# Antibody substitutions against a helix-turn-helix domain

The target is a helix-turn-helix conjugative transposon-like domain-containing protein from Paenibacillaceae.

Target sequence: MENKDDAEMITDRQLLELMQAVRQKDPEAMLQLIQLYKEDIVNISKFIHMPKEDAVSEIILEFLEYIQRSD

Starting Fv, with heavy (HC) and light (LC) chains each numbered sequentially: VH: EVQLVQSGAEVKKPGESLKISCKGSGYTFRRRSIGWVRQMPGKGLEWMGVIFLIGNFIRYSPSFQGQVTISADKSISTAYLQWSSLKASDTAMYYCARTTWGKDGSSNFIYMDVWGKGTTVTVSS VL: QSVLTQPPSASGTPGQRVTISCSGSSSIDEDEGVYWYQQLPGTAPKLFIYRDNKRPSGVPDRFSGSKSGTSASLAISGLRSEDEADYYCAAFDDSLAAMVFGTGTKVTVL

Modelled complex:
């Protein structure tokens, strides 16, 4: 039985540092960020009328673009 | 303690704009979602939509698409519900609720676990 | 335009068992499950049942939920005066890609 409360172990500082590395196109940081949010991404996909894997891909792209646009 | 604090009651006239707020505290704001629920006087609950605070994903119930705007300012842990031109039929109580998820085996599920106290909006001539 | 239908009211005397039905269409997502919210007069709703039959911490065990297909039920055993409230079921509708609430049931303690 897993829930989002267990996923809140990362600190705000650690999250911001990860996001900064993603802005600098570090591929390992991108994978870590996607992994950290993987269940969130699945849950968002429920609200999108397209095949699940296509919805997940669109969400990942939009999420990464959002991070990089936060300059 | 997890809390959602909503802005105070509003009395407005038709055609005016309005933006009401919902500030989260006691948890990592950007790791959860905020949903909005309308309750017209003497009526039931209506789900309006949700904002996911990763990537700024916003989804509306079809009944509310184009009628309101959901937004957030993550730097101050605040979500918003906004009208560009209020109608008398917008008179209602508006709740924000933290929308979260759980997992049971391979199945994910989404629910509203913490609610604000509501913002009363009255729109009359 | 609710897709979850509840009886408008239910009543009982203290100590009785009261049940509230919640009927959904085939578009209701069965894997998401059914949720129940209590709304005491003049207050915000509070989650009482999640995932059909589970109770959050602090909710009395006299509240129980069940589900069969697209129909669900909330039962209140040992009815008490503080249980007088409105009760709403909720679920996810796959065709709307949206969460939906039931029509609501006012429980009166006689």
């Amino acid at each position: 039985m897993e829930n989002k409360d267990d996923a809140e172990m990362i600190t705000d500082r650690q999250l911001l540092e990860l996001m900064q590395a993603v802005r600098q196109k570090d591929p390992e940081a991108m994978l870590q960020l996607i992994q950290l949010y993987k269940e969130d991404i699945v849950n968002i996909s429920k609200f999108i009328h397209m095949p699940k894997e296509d919805a997940v891909s669109e969400i990942i792209l939009e999420f990464l673009e959002y991070i990089q646009r936060s300059d | 303690e997890v809390q959602l604090v909503q802005s105070g009651a509003e009395v407005k006239k038709p055609g005016e704009s309005l933006k009401i707020s919902c500030k989260g505290s006691g948890y990592t704001f950007r790791r959860r979602s905020i949903g909005w629920v309308r309750q017209m006087p003497g009526k039931g609950l209506e789900w309006m939509g949700v904002i996911f605070l990763i990537g700024n994903f916003i989804r509306y119930s079809p009944s509310f698409q184009g009628q309101v705007t959901i937004s957030a300012d993550k730097s101050i842990s605040t979500a918003y519900l906004q009208w560009s031109s209020l109608k008398a039929s917008d008179t209602a109580m508006y709740y924000c609720a933290r929308t979260t998820w759980g997992k049971d085996g391979s199945s994910n599920f989404i629910y509203m676990d913490v609610w604000g106290k509501g913002t009363t909006v009255t729109v009359s001539s | 335009q609710s897709v979850l239908t509840q009886p408008p009211s239910a009543s009982g005397t203290p100590g009785q068992r009261v049940t509230i039905s919640c009927s959904g269409s085939s578009s209701i997502d069965e894997d998401e499950g059914v949720y129940w919210y209590q709304q005491l007069p003049g207050t915000a709703p509070k989650l009482f049942i999640y995932r059909d039959n589970k109770r959050p911490s602090g909710v009395p065990d006299r509240f129980s939920g069940s589900k069969s297909g697209t129909s669900a039920s909330l039962a209140i055993s040992g009815l008490r005066s503080e249980d007088e409230a409105d009760y709403y079921c909720a679920a996810f509708d796959d065709s709307l890609a949206a969460m939906v609430f039931g029509t609501g049931t006012k429980v009166t303690v006689l």

All structures and effects on binding described here come from computation, not experiment.

## Methionine at HC 30, tyrosine at LC 92

According to the model, methionine in place of HC Arg30 (CDR-H1) with tyrosine in place of LC Phe92 (CDR-L3) likely diminishes binding. Unlike the arginine, methionine settles against target Leu15, Leu16 and Met19, while tyrosine adds a hydrogen bond to the target Lys46 backbone. Contacts elsewhere lapse, including that of HC Val50 with target Phe47. The starting design remains the template.

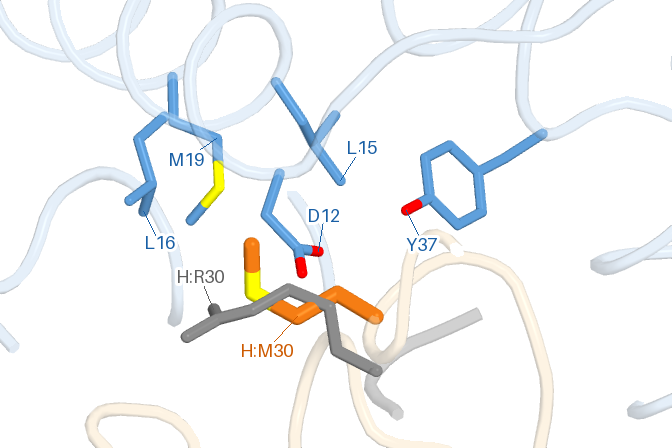
Methionine in place of HC Arg30 near target Leu15, Leu16 and Met19, with the old side chain gray, the new one orange and target residues blue. The close-ups each come from a single predicted structure, whose polar contacts are dashed; the text counts only contacts that most of the models share.

## Isoleucine at HC 31, serine at HC 32

With isoleucine in place of HC Arg31 and serine in place of HC Arg32, the binder is predicted to stick about as before. CDR-H1 gives up salt bridges to target Asp5, Glu8 and Asp40. Isoleucine's new contact with target Met9 and a bridge from HC Arg98 to target Asp5 may compensate. The template stands.

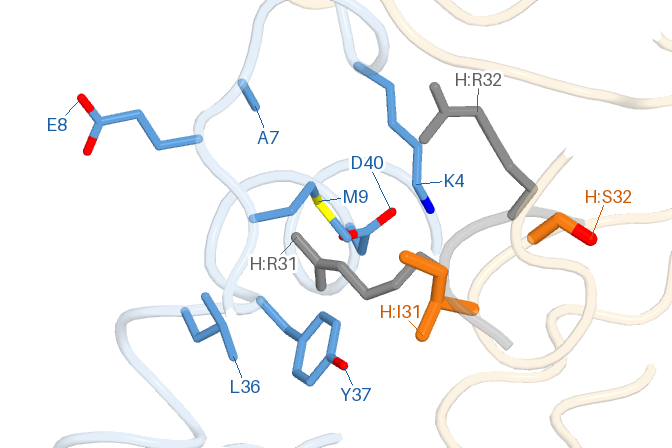
Substitutions at HC 31 and 32 near target Lys4, Met9 and Asp40.

## Leucine at HC 110

The variant with leucine in place of HC Ile110 (CDR-H3) behaves in the model much like the template and is not adopted. Both isomers lie against target Asn43 and Phe47, suggesting that branching matters little here.

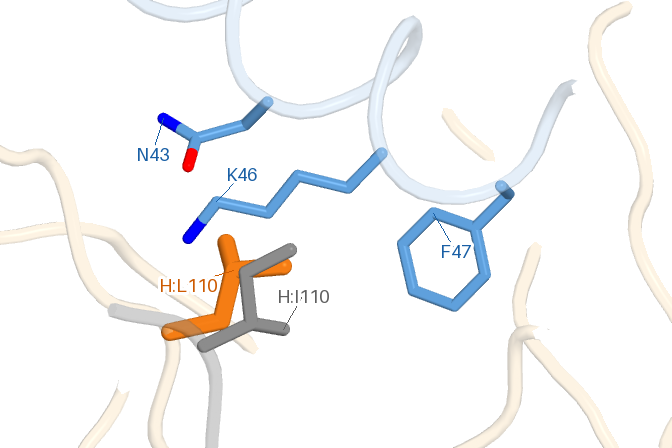
Leucine in place of HC Ile110 beside target Asn43 and Phe47.

## Tyrosine at HC 103

Tyrosine in place of HC Lys103 (CDR-H3) is computed to be unfavorable and is discarded. The ring still touches target Glu39, but lysine's salt bridge to it and backbone hydrogen bond with target Glu2 disappear. These acidic neighbors probably suit a positive charge.

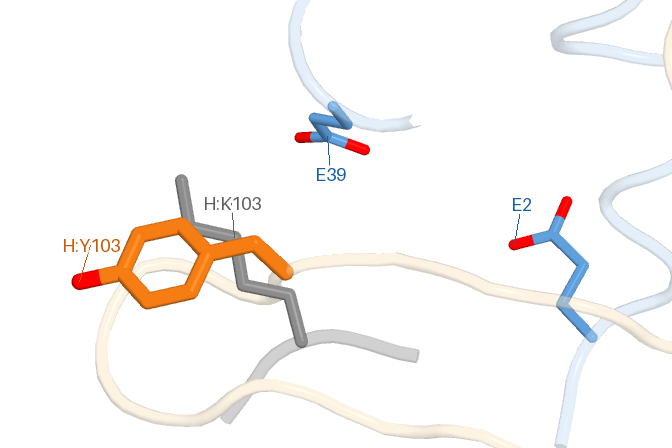
Tyrosine in place of HC Lys103 with target Glu2 and Glu39.

## Valine at HC 52, histidine at HC 57

Predicted affinity is severely compromised with valine in place of HC Phe52 and histidine in place of HC Phe57. In the template, which is retained, these CDR-H2 rings cover target Ile44, Phe47 and Ile59. The variant cannot be placed reliably, perhaps because smaller or more polar residues cover this hydrophobic surface poorly.

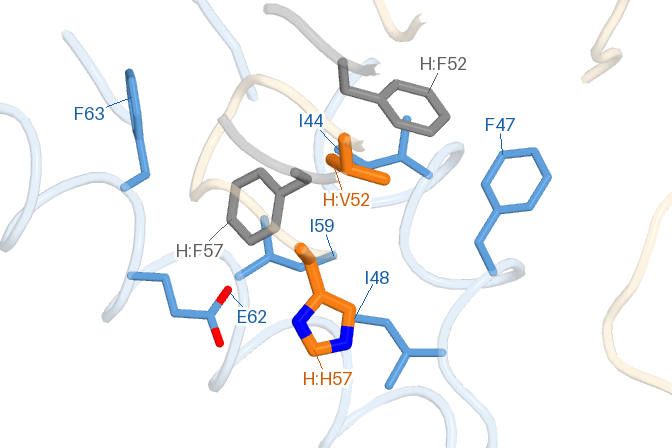
Substitutions at HC 52 and 57 near target Ile44, Phe47 and Ile59.

## Tyrosine at LC 92

The model indicates that tyrosine in place of LC Phe92, now alone, likely diminishes binding sharply, so phenylalanine stays. Its ring rests against target Lys46 and Phe47, and adding a hydroxyl leaves the binding mode uncertain. Tyrosine did find a position when paired with HC Met30, so a simple clash is a doubtful explanation.

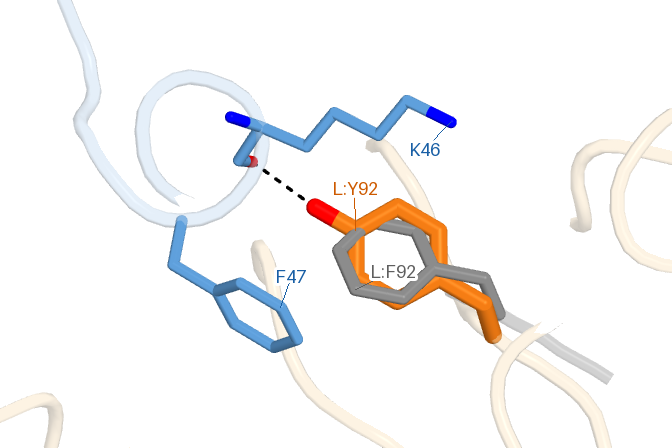
Tyrosine in place of LC Phe92 with target Lys46 and Phe47.

## Tyrosine at HC 109

Tyrosine in place of HC Phe109 (CDR-H3) leaves the modelled binder holding about as tightly as before. Phenylalanine only grazes target Asn43 and Lys46, and tyrosine makes no lasting contact, so the position appears peripheral. The template is unchanged.

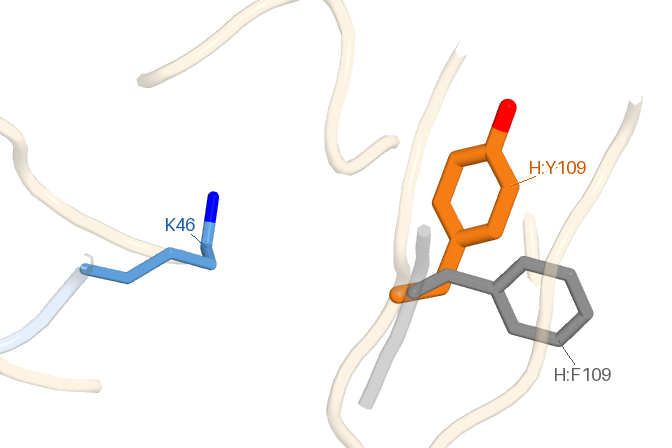
Tyrosine in place of HC Phe109 near target Lys46.

## Leucine at HC 30, serine at HC 55

The variant with leucine in place of HC Arg30 and serine in place of HC Gly55 (CDR-H2) is predicted to be an improved binder and becomes the template. Leucine meets target Leu15 and Leu16, a nonpolar patch the arginine left unused. Where glycine hardly reached the target, serine hydrogen-bonds to its Tyr37 and touches its Phe63. The binder also shifts, bringing HC Thr28 against target Ile10 through Asp12, so neither substitution can take sole credit.

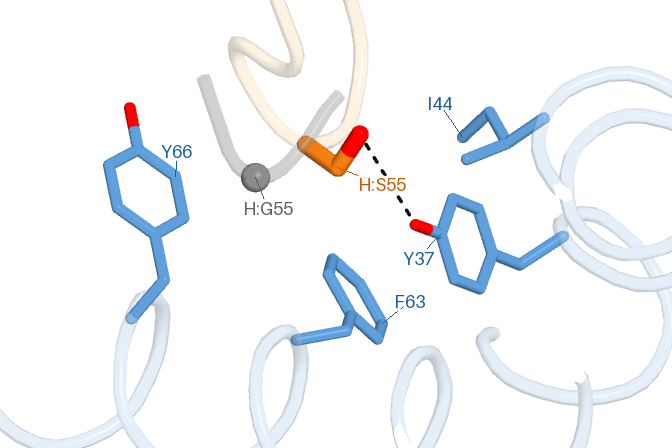
Serine in place of HC Gly55 near target Tyr37 and Phe63.

## Valine at HC 54, isoleucine at HC 55

Valine in place of HC Ile54 with isoleucine in place of HC Ser55 is unfavorable in the prediction. The shorter valine loses target Leu15, and isoleucine touches target Phe63 and Tyr66 but cannot supply serine's hydrogen bond to target Tyr37. Either loss could matter, and the pair is dropped.

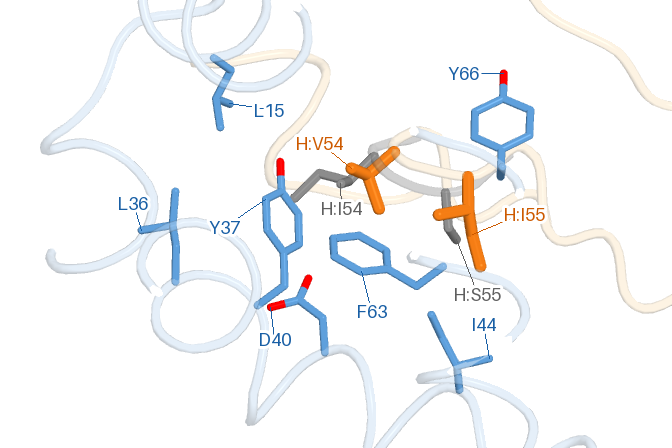
Substitutions at HC 54 and 55 near target Leu15, Tyr37 and Phe63.

## Arginine at HC 108, tyrosine at LC 95

Expected affinity is essentially unaltered by arginine in place of HC Asn108 (CDR-H3) and tyrosine in place of LC Ser95 (CDR-L3). Arginine keeps the contact with target Val42 and adds a salt bridge to target Glu39, whose benefit may be offset by the cost of shedding water. LC 95 bonds to target His49 through its backbone with either side chain. Neither is kept.

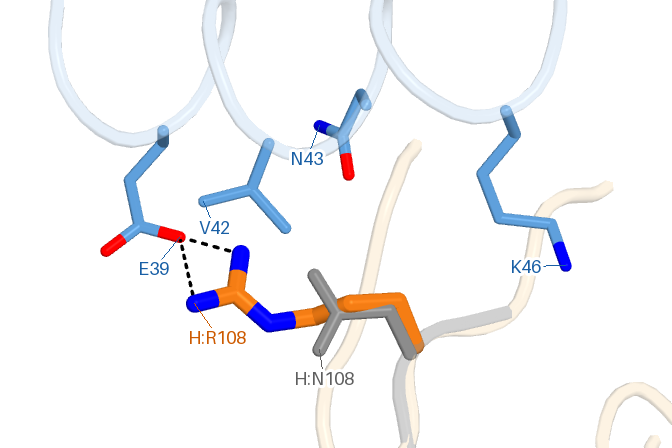
Arginine in place of HC Asn108 near target Glu39 and Val42.

## Phenylalanine at HC 110

By the model's account, phenylalanine in place of HC Ile110 likely has no effect on binding. It loses target Asn43 but retains Lys46 and Phe47, again suggesting tolerance for different hydrophobic shapes. Isoleucine stays.

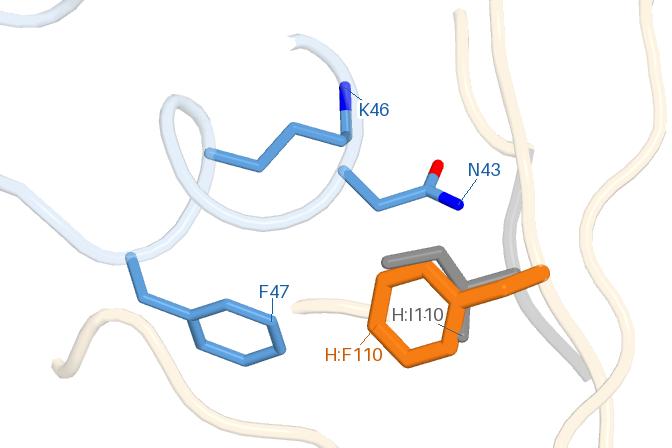
Phenylalanine in place of HC Ile110 beside target Lys46 and Phe47.

## Histidine at HC 31, aspartate at HC 55

With histidine in place of HC Arg31 and aspartate in place of HC Ser55, the binder is predicted to stick far less tightly. Histidine trades a salt bridge with target Glu39 for contacts with target Lys4, Leu36 and Tyr37. Aspartate loses serine's bond to target Tyr37 and sets a charge against target Phe63, plausibly at a cost. The template holds.

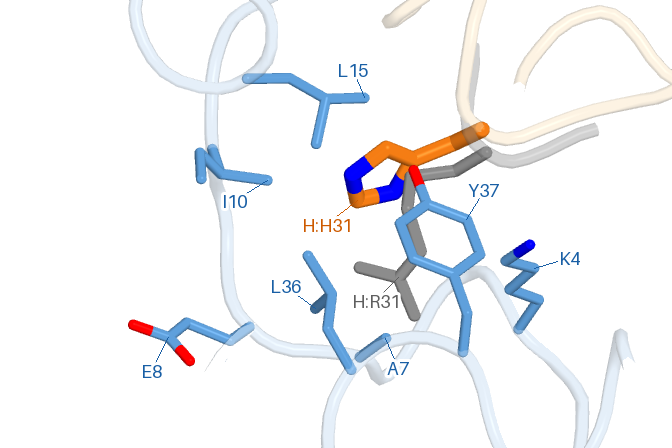
Histidine in place of HC Arg31 near target Lys4, Leu36 and Tyr37.

## Lysine at HC 29, glutamine at LC 94

The variant with lysine in place of HC Phe29 (CDR-H1) and glutamine in place of LC Asp94 (CDR-L3) is modelled as a badly compromised binder and is set aside. Backbone hydrogen bonds from HC 29 and 30 to target Asp12 vanish, as does HC Thr28's bond to target Ile10. LC 94 merely brushes target His49 either way. Phenylalanine may help hold CDR-H1 in shape.

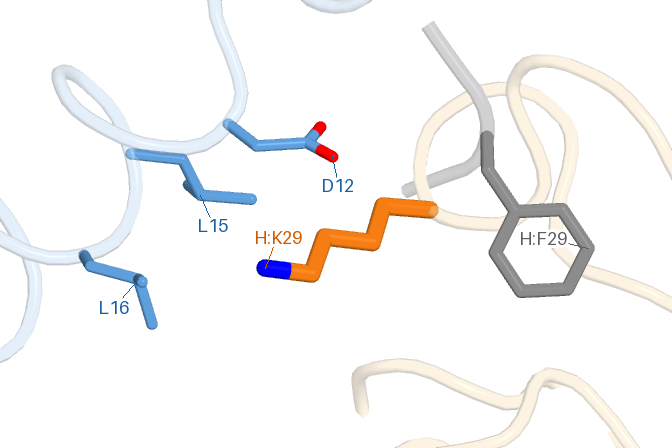
Lysine in place of HC Phe29 near target Asp12.

## Leucine at HC 54, aspartate at HC 102

Leucine in place of HC Ile54 with aspartate in place of HC Gly102 (CDR-H3) is computed to be favorable and gives the new template. Leucine keeps target Tyr37 and Phe63 and exchanges Leu15 for Leu33. Glycine skimmed target Met1 and Glu2, while aspartate has no stable partner. Leucine may fit the hydrophobic cluster better, but the contacts do not clearly explain the gain.

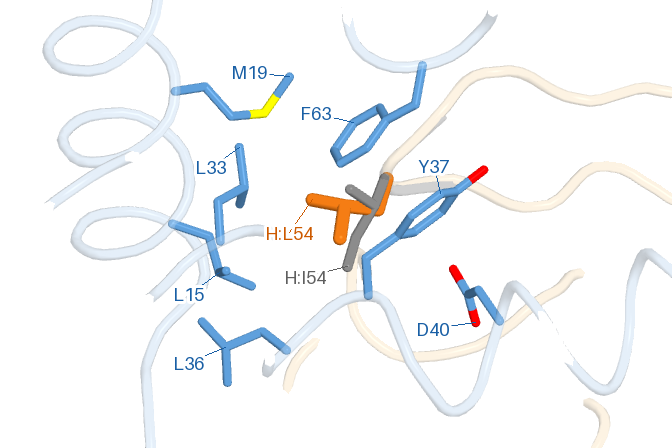
Leucine in place of HC Ile54 among target Leu33, Tyr37 and Phe63.

## Tyrosine at HC 32

Predicted affinity improves with tyrosine in place of HC Arg32, which joins the template. A salt bridge to target Asp5 gives way to ring contact with target Lys4, and HC Arg31 regains a backbone hydrogen bond to that lysine. Serine here, paired with HC Ile31, brought no gain, so the ring probably contributes more than charge removal alone.

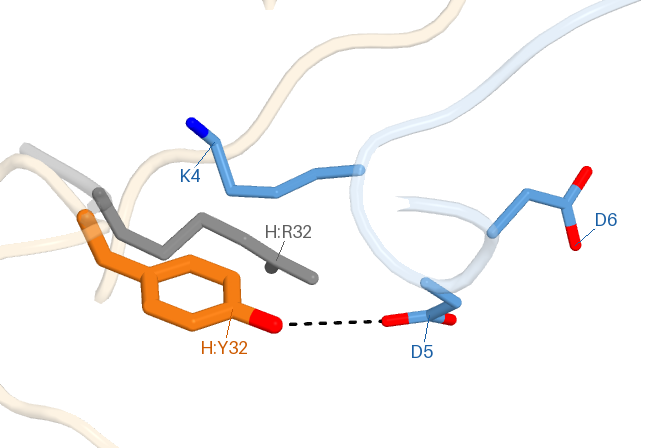
Tyrosine in place of HC Arg32 near target Lys4 and Asp5.

## Tryptophan at HC 52, glycine at HC 55

The model suggests that tryptophan in place of HC Phe52 with glycine in place of HC Ser55 likely weakens binding. The larger ring keeps target Ile44 and Phe47 but loses Asn43, while HC Val50 and Phe57 part from target Phe47. Glycine forfeits the hydrogen bonds to target Tyr37. Neither is carried forward.

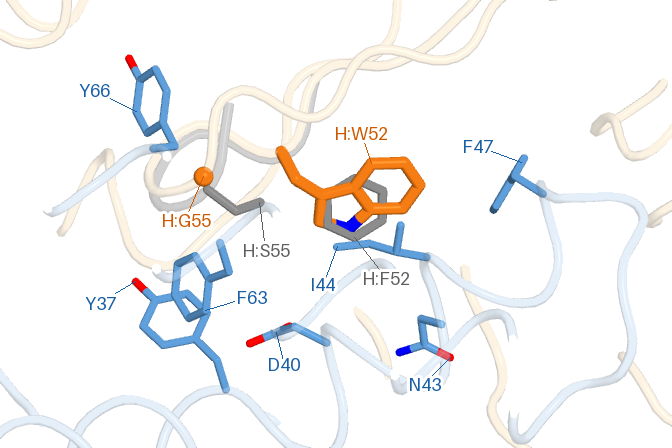
Substitutions at HC 52 and 55 near target Tyr37, Ile44 and Phe47.

## Tyrosine at HC 29, aspartate at HC 55

With tyrosine in place of HC Phe29 and aspartate in place of HC Ser55, the binder is expected to hold much less tightly, and the template stays. Tyrosine preserves the backbone bond to target Asp12, whereas aspartate again abandons target Tyr37 and lies against Phe63. Aspartate is the likelier cause, although it is never tested alone.

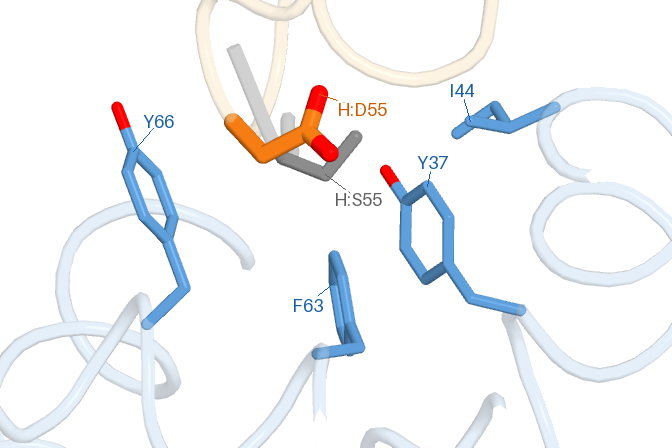
Aspartate in place of HC Ser55 near target Tyr37 and Phe63.

## What the target asks of a binder

The best design carries HC Leu30, Tyr32, Leu54, Ser55 and Asp102. Its interface is modelled with confidence, and it is predicted to bind far better than the starting Fv.

Final sequence: VH: EVQLVQSGAEVKKPGESLKISCKGSGYTFLRYSIGWVRQMPGKGLEWMGVIFLLSNFIRYSPSFQGQVTISADKSISTAYLQWSSLKASDTAMYYCARTTWDKDGSSNFIYMDVWGKGTTVTVSS VL: QSVLTQPPSASGTPGQRVTISCSGSSSIDEDEGVYWYQQLPGTAPKLFIYRDNKRPSGVPDRFSGSKSGTSASLAISGLRSEDEADYYCAAFDDSLAAMVFGTGTKVTVL

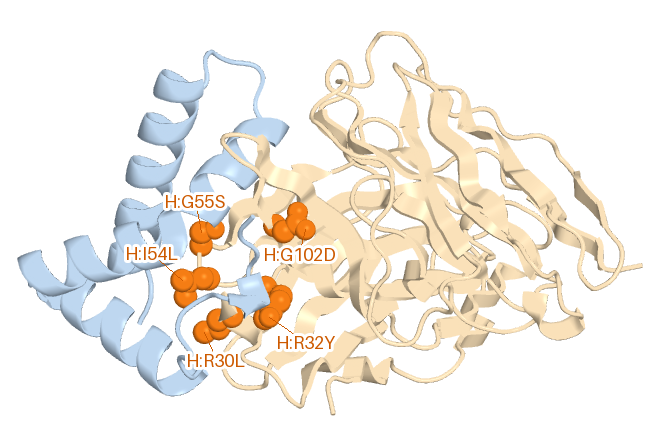
The final complex, with the target pale blue, the binder pale orange and side chains that differ from the start as orange spheres.

The predictions favor hydrophobic cover for two target patches. The one around Ile44 and Phe47 takes phenylalanines at HC 52, HC 57 and LC 92, with a more freely chosen hydrophobic residue at HC 110. The one formed by Leu15, Leu16, Met19, Tyr37 and Phe63 takes leucines at HC 30 and 54, alongside a small hydrogen-bonding serine at HC 55.

Around these patches, the models favor tyrosine at HC 32 against target Lys4, lysine at HC 103 against target Glu39, and a CDR-H1 backbone bonded to target Asp12. HC Trp101, never varied, also anchors the modelled interface at target Lys4 and Asp40.

The predictions argue against a hydroxyl at LC 92 and against giving up the lysine at HC 103. On the evidence of paired substitutions, they also disfavor lysine at HC 29, altered rings at HC 52 and 57, and replacing HC Ser55, especially with aspartate.